Scientist: What surface does this minibinder cover on its target, a haloacid dehalogenase-like hydrolase from Myxococcota?

The target sequence is: MICNVPYTRLAFKEQVTLLNRVLARCTSKPDAPPPVVIFDIDGTLVDNRPRTCAILKEFAVHMERRGLPMADRLASVSPEQLVYLLTESLELLGIFQTDMVAEIEAFWRVRFFSESYLCHDIPLLGAVSFVRACYEAGATCLYLTARDFPLMGRGSFQSLRDLGFPIGIPGTQLVLKPDAGMPDEAFKRLEASKVARVGEVIAAFDNEPSNCNIFHSIYPHSDTVLLDTQHLPGAPPLTEGIAAIENFYRKINS

The starting binder is: MRFTEIERDDEVKVYQADDDPDIFIWRFSDGFTVVLILDEDRAVIISGLSLLNESEIEFVDNENL

Predicted complex (target, then binder):
């Protein structure tokens, strides 16, 4: 198994060129299927690390009330200190005790996968502007997320709308898992192939290498793009031809 | 087509199609309306309804909610 083929993040000018190419492909044509752009949400359009920070800071208050050590480590946590998996983030913060880690994880899980904390999410730099530009150019913007509908569906709709993404209007769709029990990759594989029913997929954006590989395989003529944020450990190598970018920023200052 | 209210709160009323249990409409207090299609495979939230489509839809509120 070759799982460490590296990818190199595009330089900023190359990122701008790529994003502008996608925008040029968003122009609808009378005789063609409408262009479709696929967007993942977590780690792609939004940074959810502030959501985790808010939760950990809440737990720090409980630690202080209980007289537990290391509450200050959680009380002062910043998004930059967090990695993809919570348990690894806690280890980096110096919290290793098995029962304490389990307690924090349980506290976090019921809050992280709820709509009550979505207000903490922030868009990646340039994300709102880029998705709006795709929409205004004529593309259908399809948000394909592994968030589950029962816990997060209404909140996800409102979060996207509150952040300024085009949603709830013609040329937008939000597609979520029917429940938390469906594996994320299996869901993305099943739903990715159905997007062709909506129109011509010209681009797909996701932070998980495995999802990008799936989109590239199904839509080899699309611009499939990795958002180089965070992803599940042990991810497969990124397929050659898939670009990696930092964010959606495209403004060139002269 | 007839939609019966099944849930509400301060921001939204949720309606389900009488003839299709997989189809819902969310009517937000600020006037936003979306269609939800929910089955065992996925949930899809799509654009709201045109004025003509809304005039062809009967919304039945539930006073007991």
């Amino acid at each position: 198994m070759i799982c460490n083929v590296p990818y190199t993040r595009l330089a900023f000018k190359e990122q701008v060129t790529l994003l502008n190419r996608v925008l040029a492909r968003c122009t609808s044509k009378p005789d063609a299927p409408p262009p479709v752009v696929i967007f993942d949400i977590d780690g792609t359009l939004v940074d959810n690390r502030p959501r985790t920070c808010a939760i950990l800071k809440e737990f720090a208050v409980h630690m202080e009330r209980r007289g537990l050590p290391m509450a200050d480590r959680l009380a002062s946590v910043s998004p930059e200190q967090l990695v993809y998996l919570l348990t690894e983030s806690l280890e980096l913060l110096g919290i290793f005790q098995t029962d304490m880690v389990a307690e924090i994880e349980a506290f976090w899980r019921v809050r992280f996968f709820s709509e009550s904390y979505l207000c903490h999410d922030i868009p990646l730099l340039g994300a709102v502007s880029f998705v709006r530009a795709c929409y205004e150019a004529g593309a259908t913007c399809l948000y394909l997320t592994a968030r589950d509908f029962p816990l997060m569906g209404r909140g996800s709709f409102q979060s996207l709308r509150d952040l300024g993404f085009p949603i709830g209007i013609p040329g937008t769709q939000l597609v979520l898992k029917p429940d938390a029990g469906m594996p994320d990759e299996a869901f993305k594989r099943l739903e990715a192939s159905k997007v062709a029913r909506v129109g011509e997929v010209i681009a797909a954006f996701d932070n998980e290498p495995s999802n990008c590989n799936i989109f590239h395989s199904i839509y080899p003529h699309s611009d499939t793009v990795l958002l180089d944020t965070q992803h599940l450990p042990g991810a497969p190598p990124l397929t050659e031809g898939i670009a990696a970018i930092e964010n959606f920023y495209r403004k060139i200052n002269s | 087509m007839r939609f019966t209210e099944i849930e509400r709160d301060d921001e939204v009323k949720v309606y389900q199609a009488d003839d299709d249990p997989d189809i819902f409409i969310w009517r937000f207090s600020d006037g936003f309306t979306v269609v939800l299609i929910l089955d065992e495979d996925r949930a899809v939230i799509i654009s709201g309804l045109s004025l003509l489509n809304e005039s062809e839809i009967e919304f039945v509120d539930n006073e007991n909610l």

Colleague: It covers a hydrophobic patch around the target's Phe149 and Phe157, bordered by Arg154, Gln158 and Arg161. The binder's fifth strand pairs with the target strand carrying Leu174 and Leu176, near a helix bearing Glu191, Lys194 and Arg197. The binder has 65 residues, so every higher number belongs to the target. All structures and outcomes here are computed predictions, plausible but untested by experiment.

Scientist: The first round changes the binder's Glu11 to Arg. What does that do?

Colleague: Glu11 sits in a loop, forming a salt bridge with Arg154 and a hydrogen bond with Gln158. Predicted affinity falls with the mutation. Arg11 pairs with Asp162 instead, while the binder's Glu7 takes up Arg154. A positive charge probably sits poorly beside this arginine-bearing helix.

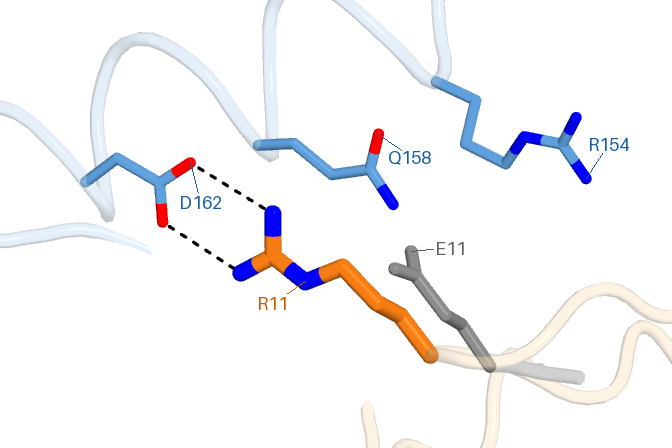
Glu11 to Arg near Arg154, Gln158 and Asp162, with the old side chain gray, the new one orange and target residues blue. Only one of the repeated predictions is pictured each time, with dashes for its possible hydrogen bonds; the discussion ignores those that don't recur across predictions.

Scientist: What about Val34 to Thr?

Colleague: Val34, on the fourth strand, rests against Phe157. The variant comes out behind in the prediction. Threonine still touches the ring, and the binder's Gly48 gains a backbone hydrogen bond to Gly168. The shape is similar, so the likely cost is placing a hydroxyl in hydrophobic surroundings.

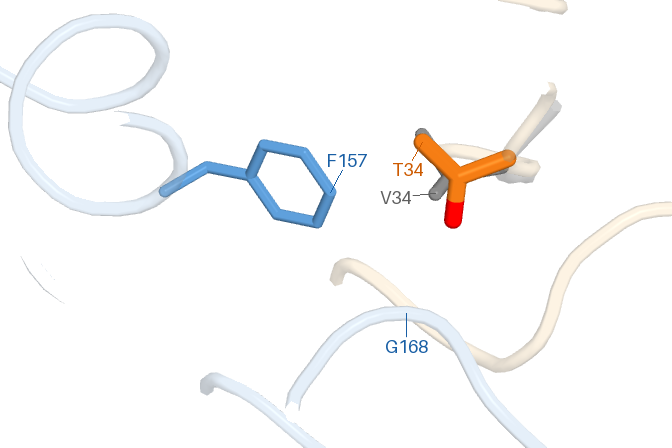
Val34 to Thr, with the target's Phe157 and Gly168.

Scientist: And Val12 to Arg?

Colleague: Val12, on the second strand, lies against Arg154. Predicted affinity falls sharply, and the binder can no longer be placed reliably on the target. Crowding a long, positive side chain against another arginine is a plausible cause.

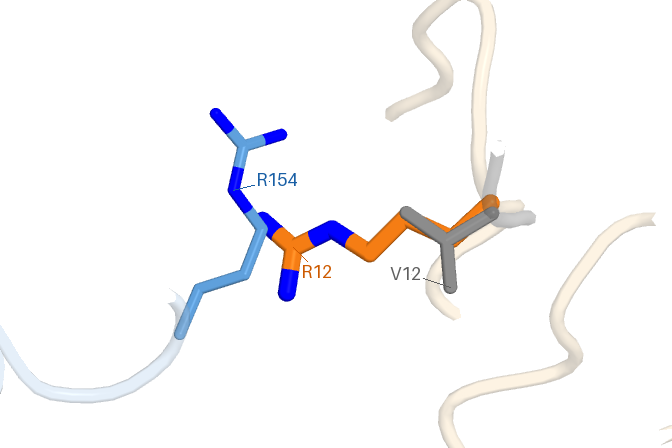
Val12 to Arg, with the target's Arg154.

Scientist: How does Asp39 to Asn fare?

Colleague: Asp39, on the fourth strand, only grazes Pro178. This mutation comes out ahead in the prediction and gives us the current lead. Asn39 is just as peripheral, but the binder's Ala43 now meets Pro178, and its Arg42 moves away from Arg197 and stops packing against Glu191. Removing the charge may help by letting the neighboring residues settle differently.

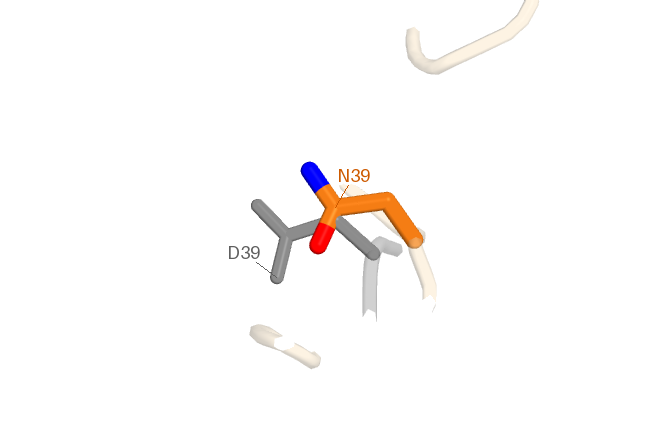
Asp39 to Asn, with no target residue close enough to be drawn.

Scientist: With Asn39 kept, what happens on changing Asp9 to Glu?

Colleague: Asp9, on the first strand, makes a salt bridge with Arg154. Here predicted affinity falls. Glu9 keeps that bridge, but Glu11 loses its links to Arg154 and Gln158, and Phe28 also leaves Gln158. The longer acid seems to upset the arrangement around the arginine.

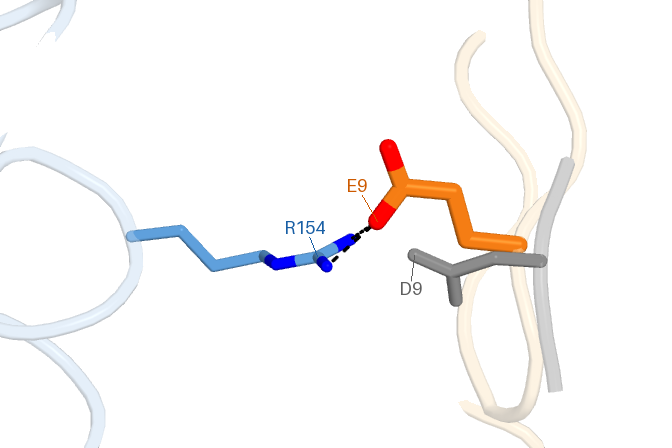
Asp9 to Glu, with the target's Arg154.

Scientist: What does Ala43 to Leu do?

Colleague: Ala43, on the fifth strand, nestles among Phe149, Leu176 and Pro178, and its backbone hydrogen-bonds to that of Leu176. Leucine comes out far behind in the prediction. It retains only Phe149, the backbone bond disappears, and the binder's Asp30 loses its salt bridge to Arg161. The extra bulk probably pries the paired strands apart.

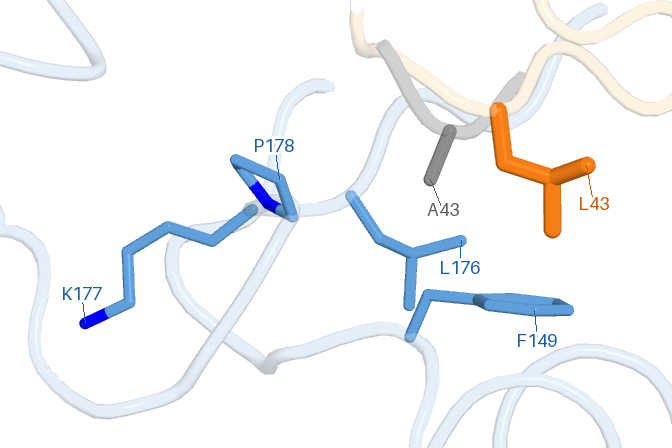
Ala43 to Leu, with the target's Phe149, Leu176, Lys177 and Pro178.

Scientist: And Trp26 to Gln?

Colleague: In the current lead, Trp26 reaches from the third strand to Phe149 and Arg154. There is a large fall in predicted affinity, and no dependable binding arrangement emerges. Glutamine presumably cannot replace the broad aromatic face that covers both a phenyl ring and an arginine side chain.

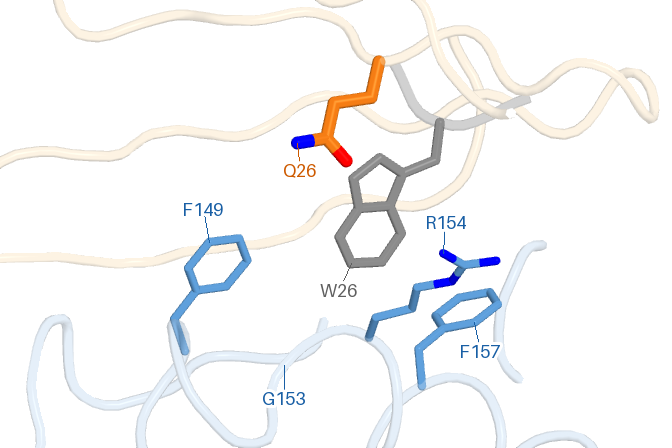
Trp26 to Gln, with the target's Phe149, Gly153, Arg154 and Phe157.

Scientist: How about Leu38 to Pro?

Colleague: Leu38, on the fourth strand, leans on Phe149. The mutant comes out well behind in the prediction. Pro38 has no lasting contact with the target, and even the contacts of Val12 with Arg154 and Phe32 with Gly168 go. Proline lacks a backbone amide hydrogen and fits strands poorly, so it may distort the sheet.

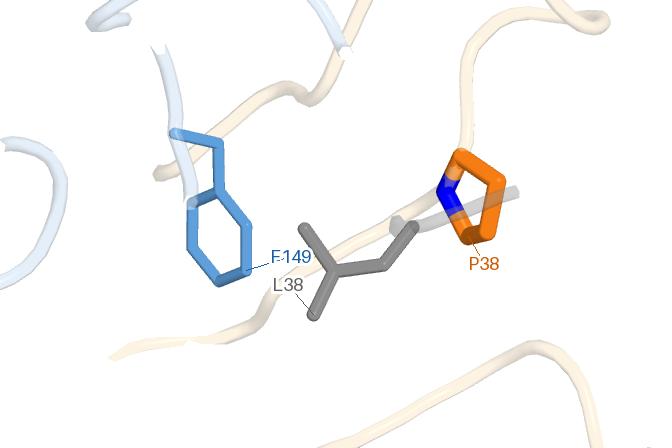
Leu38 to Pro, with the target's Phe149.

Scientist: What happens with Gly48 to Pro?

Colleague: Gly48 lies in the loop after the fifth strand, making a backbone hydrogen bond to Gly168. Predicted affinity rises, and Pro48 joins Asn39 in the current lead. Proline gives up that bond and merely brushes Gly168, but Leu49 now packs against Pro170. Arg42 also leaves both Glu191 and Lys194. A less flexible loop could explain the gain, as could the added packing.

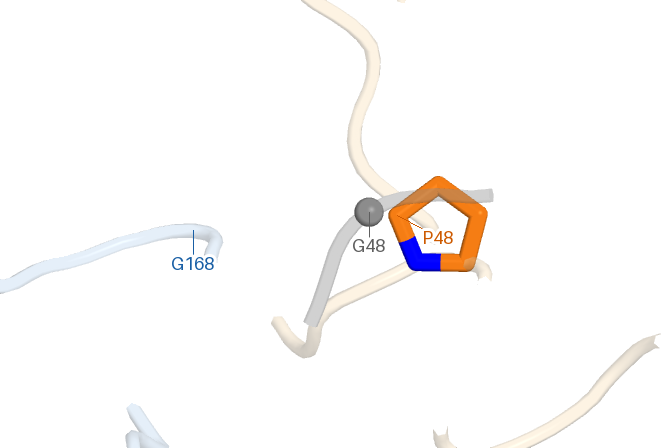
Gly48 to Pro, with the target's Gly168.

Scientist: The next round changes Phe28 to Ile. What follows?

Colleague: Phe28, on the third strand, contacts Phe157 and Gln158. Predicted affinity falls steeply. Isoleucine reaches only Phe157, and Arg42 is again close to the like-charged Lys194. Being hydrophobic appears insufficient here, since a branched side chain covers the target helix differently from a flat ring.

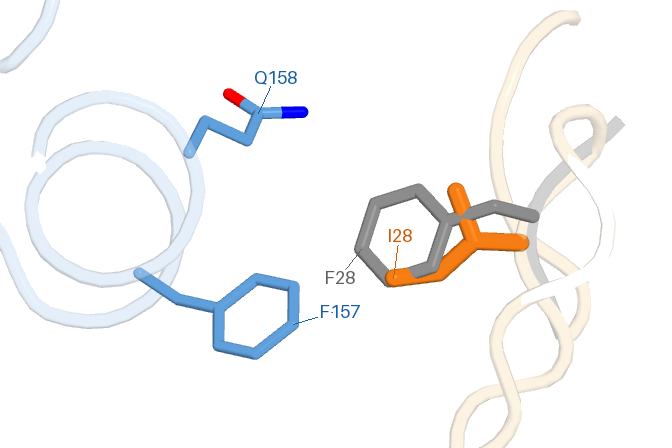
Phe28 to Ile, with the target's Phe157 and Gln158.

Scientist: What about Ala43 to Gly?

Colleague: Ala43 still touches Phe149, Leu176 and Pro178, with its backbone bonded to Leu176. Glycine comes out far behind in the prediction. The binder shifts: the Gly43 backbone bonds to Glu191, Val44 takes over the pairing with Leu176, and Ile45 loses Phe157 and its backbone bond to Leu174. Together with the leucine result, this suggests that alanine is large enough to seat the strand without crowding it.

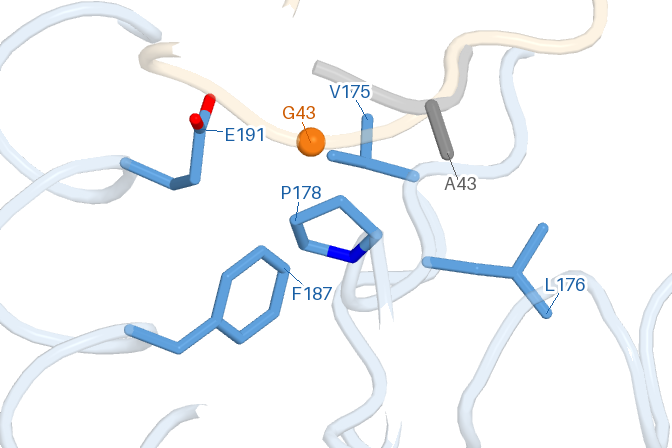
Ala43 to Gly, with the old binder laid onto the new pose beside the target's Val175, Leu176, Pro178, Phe187 and Glu191.

Scientist: And Val34 to Tyr?

Colleague: The valine is still against Phe157, and replacing it makes predicted affinity fall a long way. Tyr34 touches Phe157 and Gly168, but Phe28 loses Phe157 and Gln158, while Phe32 loses Gly168. Tyrosine apparently displaces its neighbors. With threonine also behind, the position seems to favor something both compact and nonpolar.

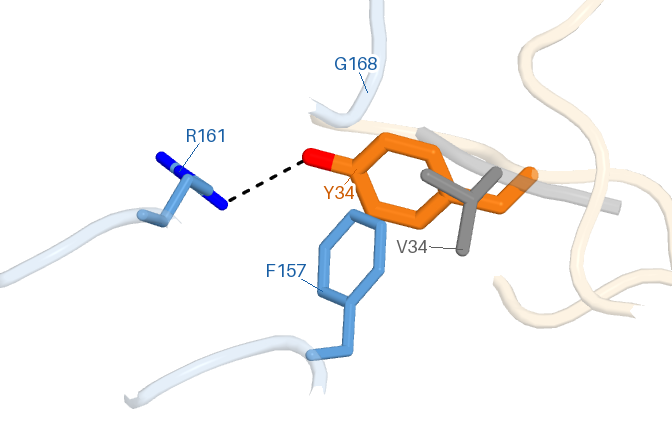
Val34 to Tyr, with the target's Phe157, Arg161 and Gly168.

Scientist: How does Pro48 to Ser compare?

Colleague: Pro48 has only a glancing contact with Gly168. The prediction is essentially level, so proline stays. Serine makes no persistent target contact, which suggests that the earlier gain owes more to replacing the very flexible glycine than to proline's ring itself.

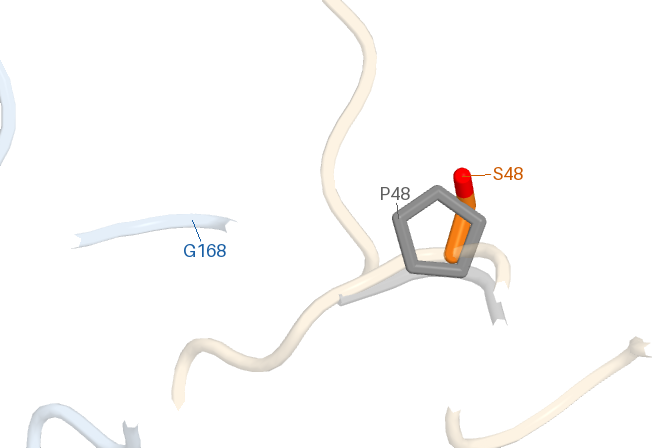
Pro48 to Ser, with the target's Gly168.

Scientist: What does Arg42 to Gly do?

Colleague: Arg42, at the start of the fifth strand, now just skims Pro178. Glycine comes out ahead in the prediction and enters the current lead. It hardly touches Pro178 either, but its neighbors engage the target helix: Asn39 hydrogen-bonds to Glu191, Glu40 forms a salt bridge with Arg197, and Asp41 meets Leu190. In exchange, Leu38 and Ala43 leave Phe149, and Glu11 loses its bridge to Arg154.

The strand pairing in this design is offset by one residue, with Val44 bonded to Leu176 and Ile46 to Leu174. A similar slip accompanies Ala43 to Gly, so slipping alone is an unlikely explanation. Removing a bulky positive residue may let the acidic turn approach Lys194 and Arg197.

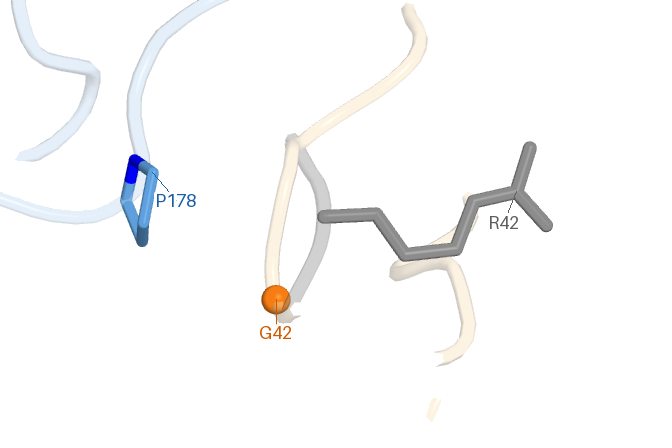
Arg42 to Gly, with the target's Pro178.

Scientist: On that background, what about Phe28 to Tyr?

Colleague: Phe28 now lies against Arg154 and Phe157. Predicted affinity falls. Tyrosine keeps Phe157 but loses Arg154, which pairs with Glu11 again. The added hydroxyl may be hard to accommodate, so, with isoleucine also behind, a plain phenyl ring looks the best fit.

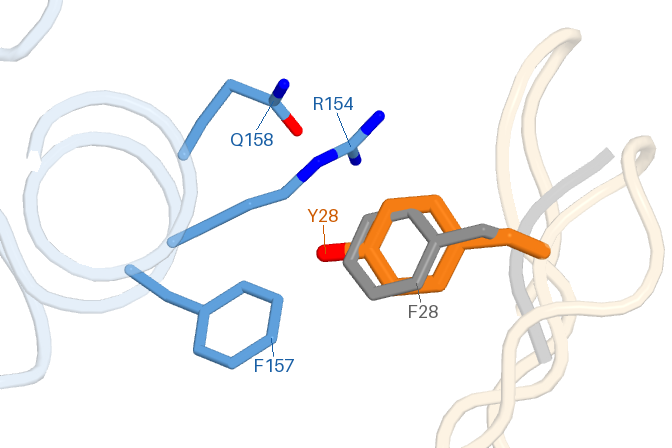
Phe28 to Tyr, with the target's Arg154, Phe157 and Gln158.

Scientist: And Ser50 to Phe?

Colleague: Ser50 is a loop residue at the fringe of Pro170. This variant comes out behind in the prediction. Phenylalanine finds no stable partner on the target, although Glu11 regains its bridge to Arg154. The contacts don't explain the loss.

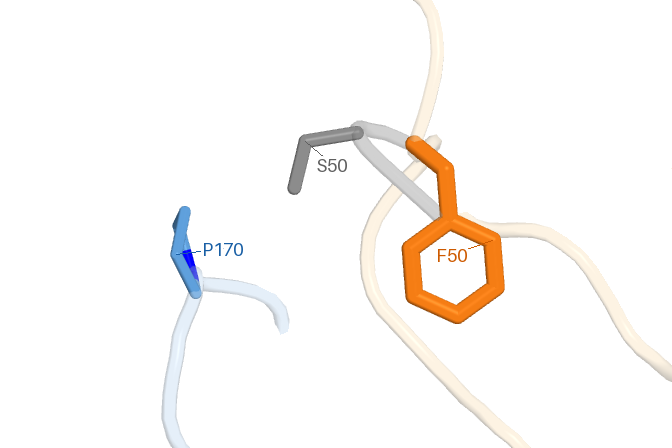
Ser50 to Phe, with the target's Pro170.

Scientist: What happens with Ile45 to Gln?

Colleague: Ile45, on the fifth strand, now rests on Gln173 and Val175. With glutamine, predicted affinity falls. It holds on to Gln173 alone, while Asn39 loses its hydrogen bond to Glu191 and Ala43 loses contact with Phe187. A branched hydrophobic residue probably both covers Val175 and steadies the strand better.

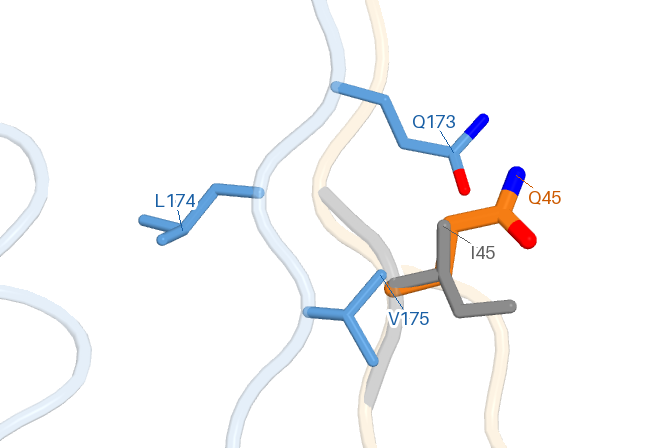
Ile45 to Gln, with the target's Gln173, Leu174 and Val175.

Scientist: How about Glu11 to Ser?

Colleague: In the current lead, Glu11 hydrogen-bonds to Gln158. Predicted affinity is about unchanged, and glutamate stays. Serine only brushes Arg154 and Gln158, so that hydrogen bond seems dispensable here. The earlier arginine may have suffered more from its charge or size, though it also removed a salt bridge that this lead lacks.

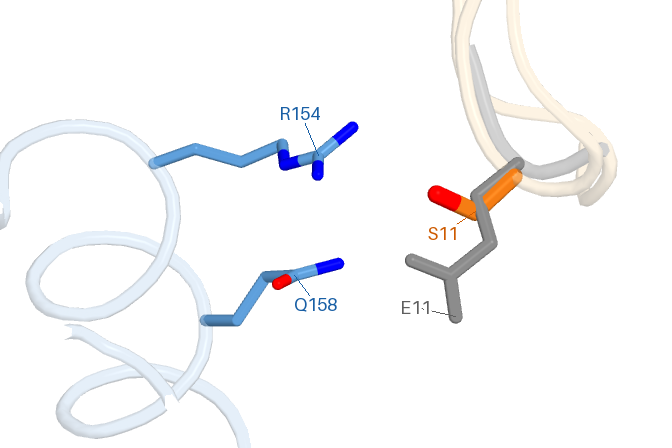
Glu11 to Ser, with the target's Arg154 and Gln158.

Scientist: Which design is best overall?

Colleague: The one combining Asp39 to Asn, Gly48 to Pro and Arg42 to Gly. It comes out far ahead of the starting binder in the prediction, with a confidently modelled interface.

Its sequence is: MRFTEIERDDEVKVYQADDDPDIFIWRFSDGFTVVLILNEDGAVIISPLSLLNESEIEFVDNENL

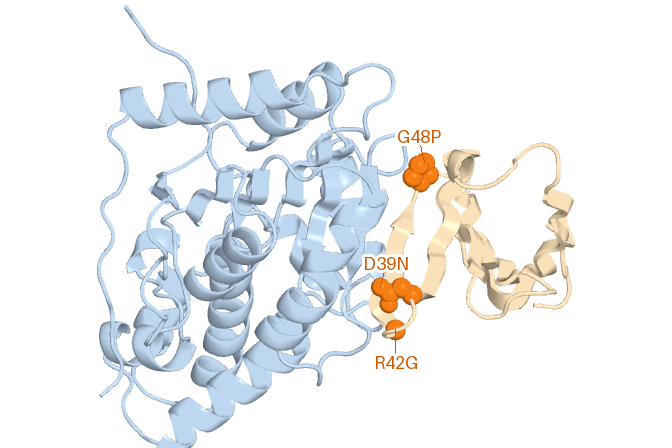
The whole final complex, with the target pale blue, the binder pale orange and the side chains that differ from the start as orange spheres.

Scientist: So what does this target want from a binder?

Colleague: The predictions favor a closely fitted hydrophobic face over the target's Phe149, Arg154 and Phe157. On the binder, that means aromatic Trp26 and Phe28, with compact, nonpolar Val12 and Val34. They also favor a strand paired with Leu174 and Leu176, carrying small Ala43 and hydrophobic Ile45, with Val44 and Ile46 supplying the backbone bonds in the best design.

Around the rim, binder acids meet the target's positive charges: Asp9, preferred over glutamate, with Arg154, then Asp30 with Arg161, Glu40 with Arg197 and Asp41 with Lys194. The predicted gains come at the edges, from neutral Asn39, glycine at 42 and proline at 48, where serine does about as well.

The changes to avoid are positive charges near Arg154, polar replacements in the hydrophobic face, extra bulk at 34 or 43, glycine at 43, phenylalanine at 50 and proline within the fourth strand at 38.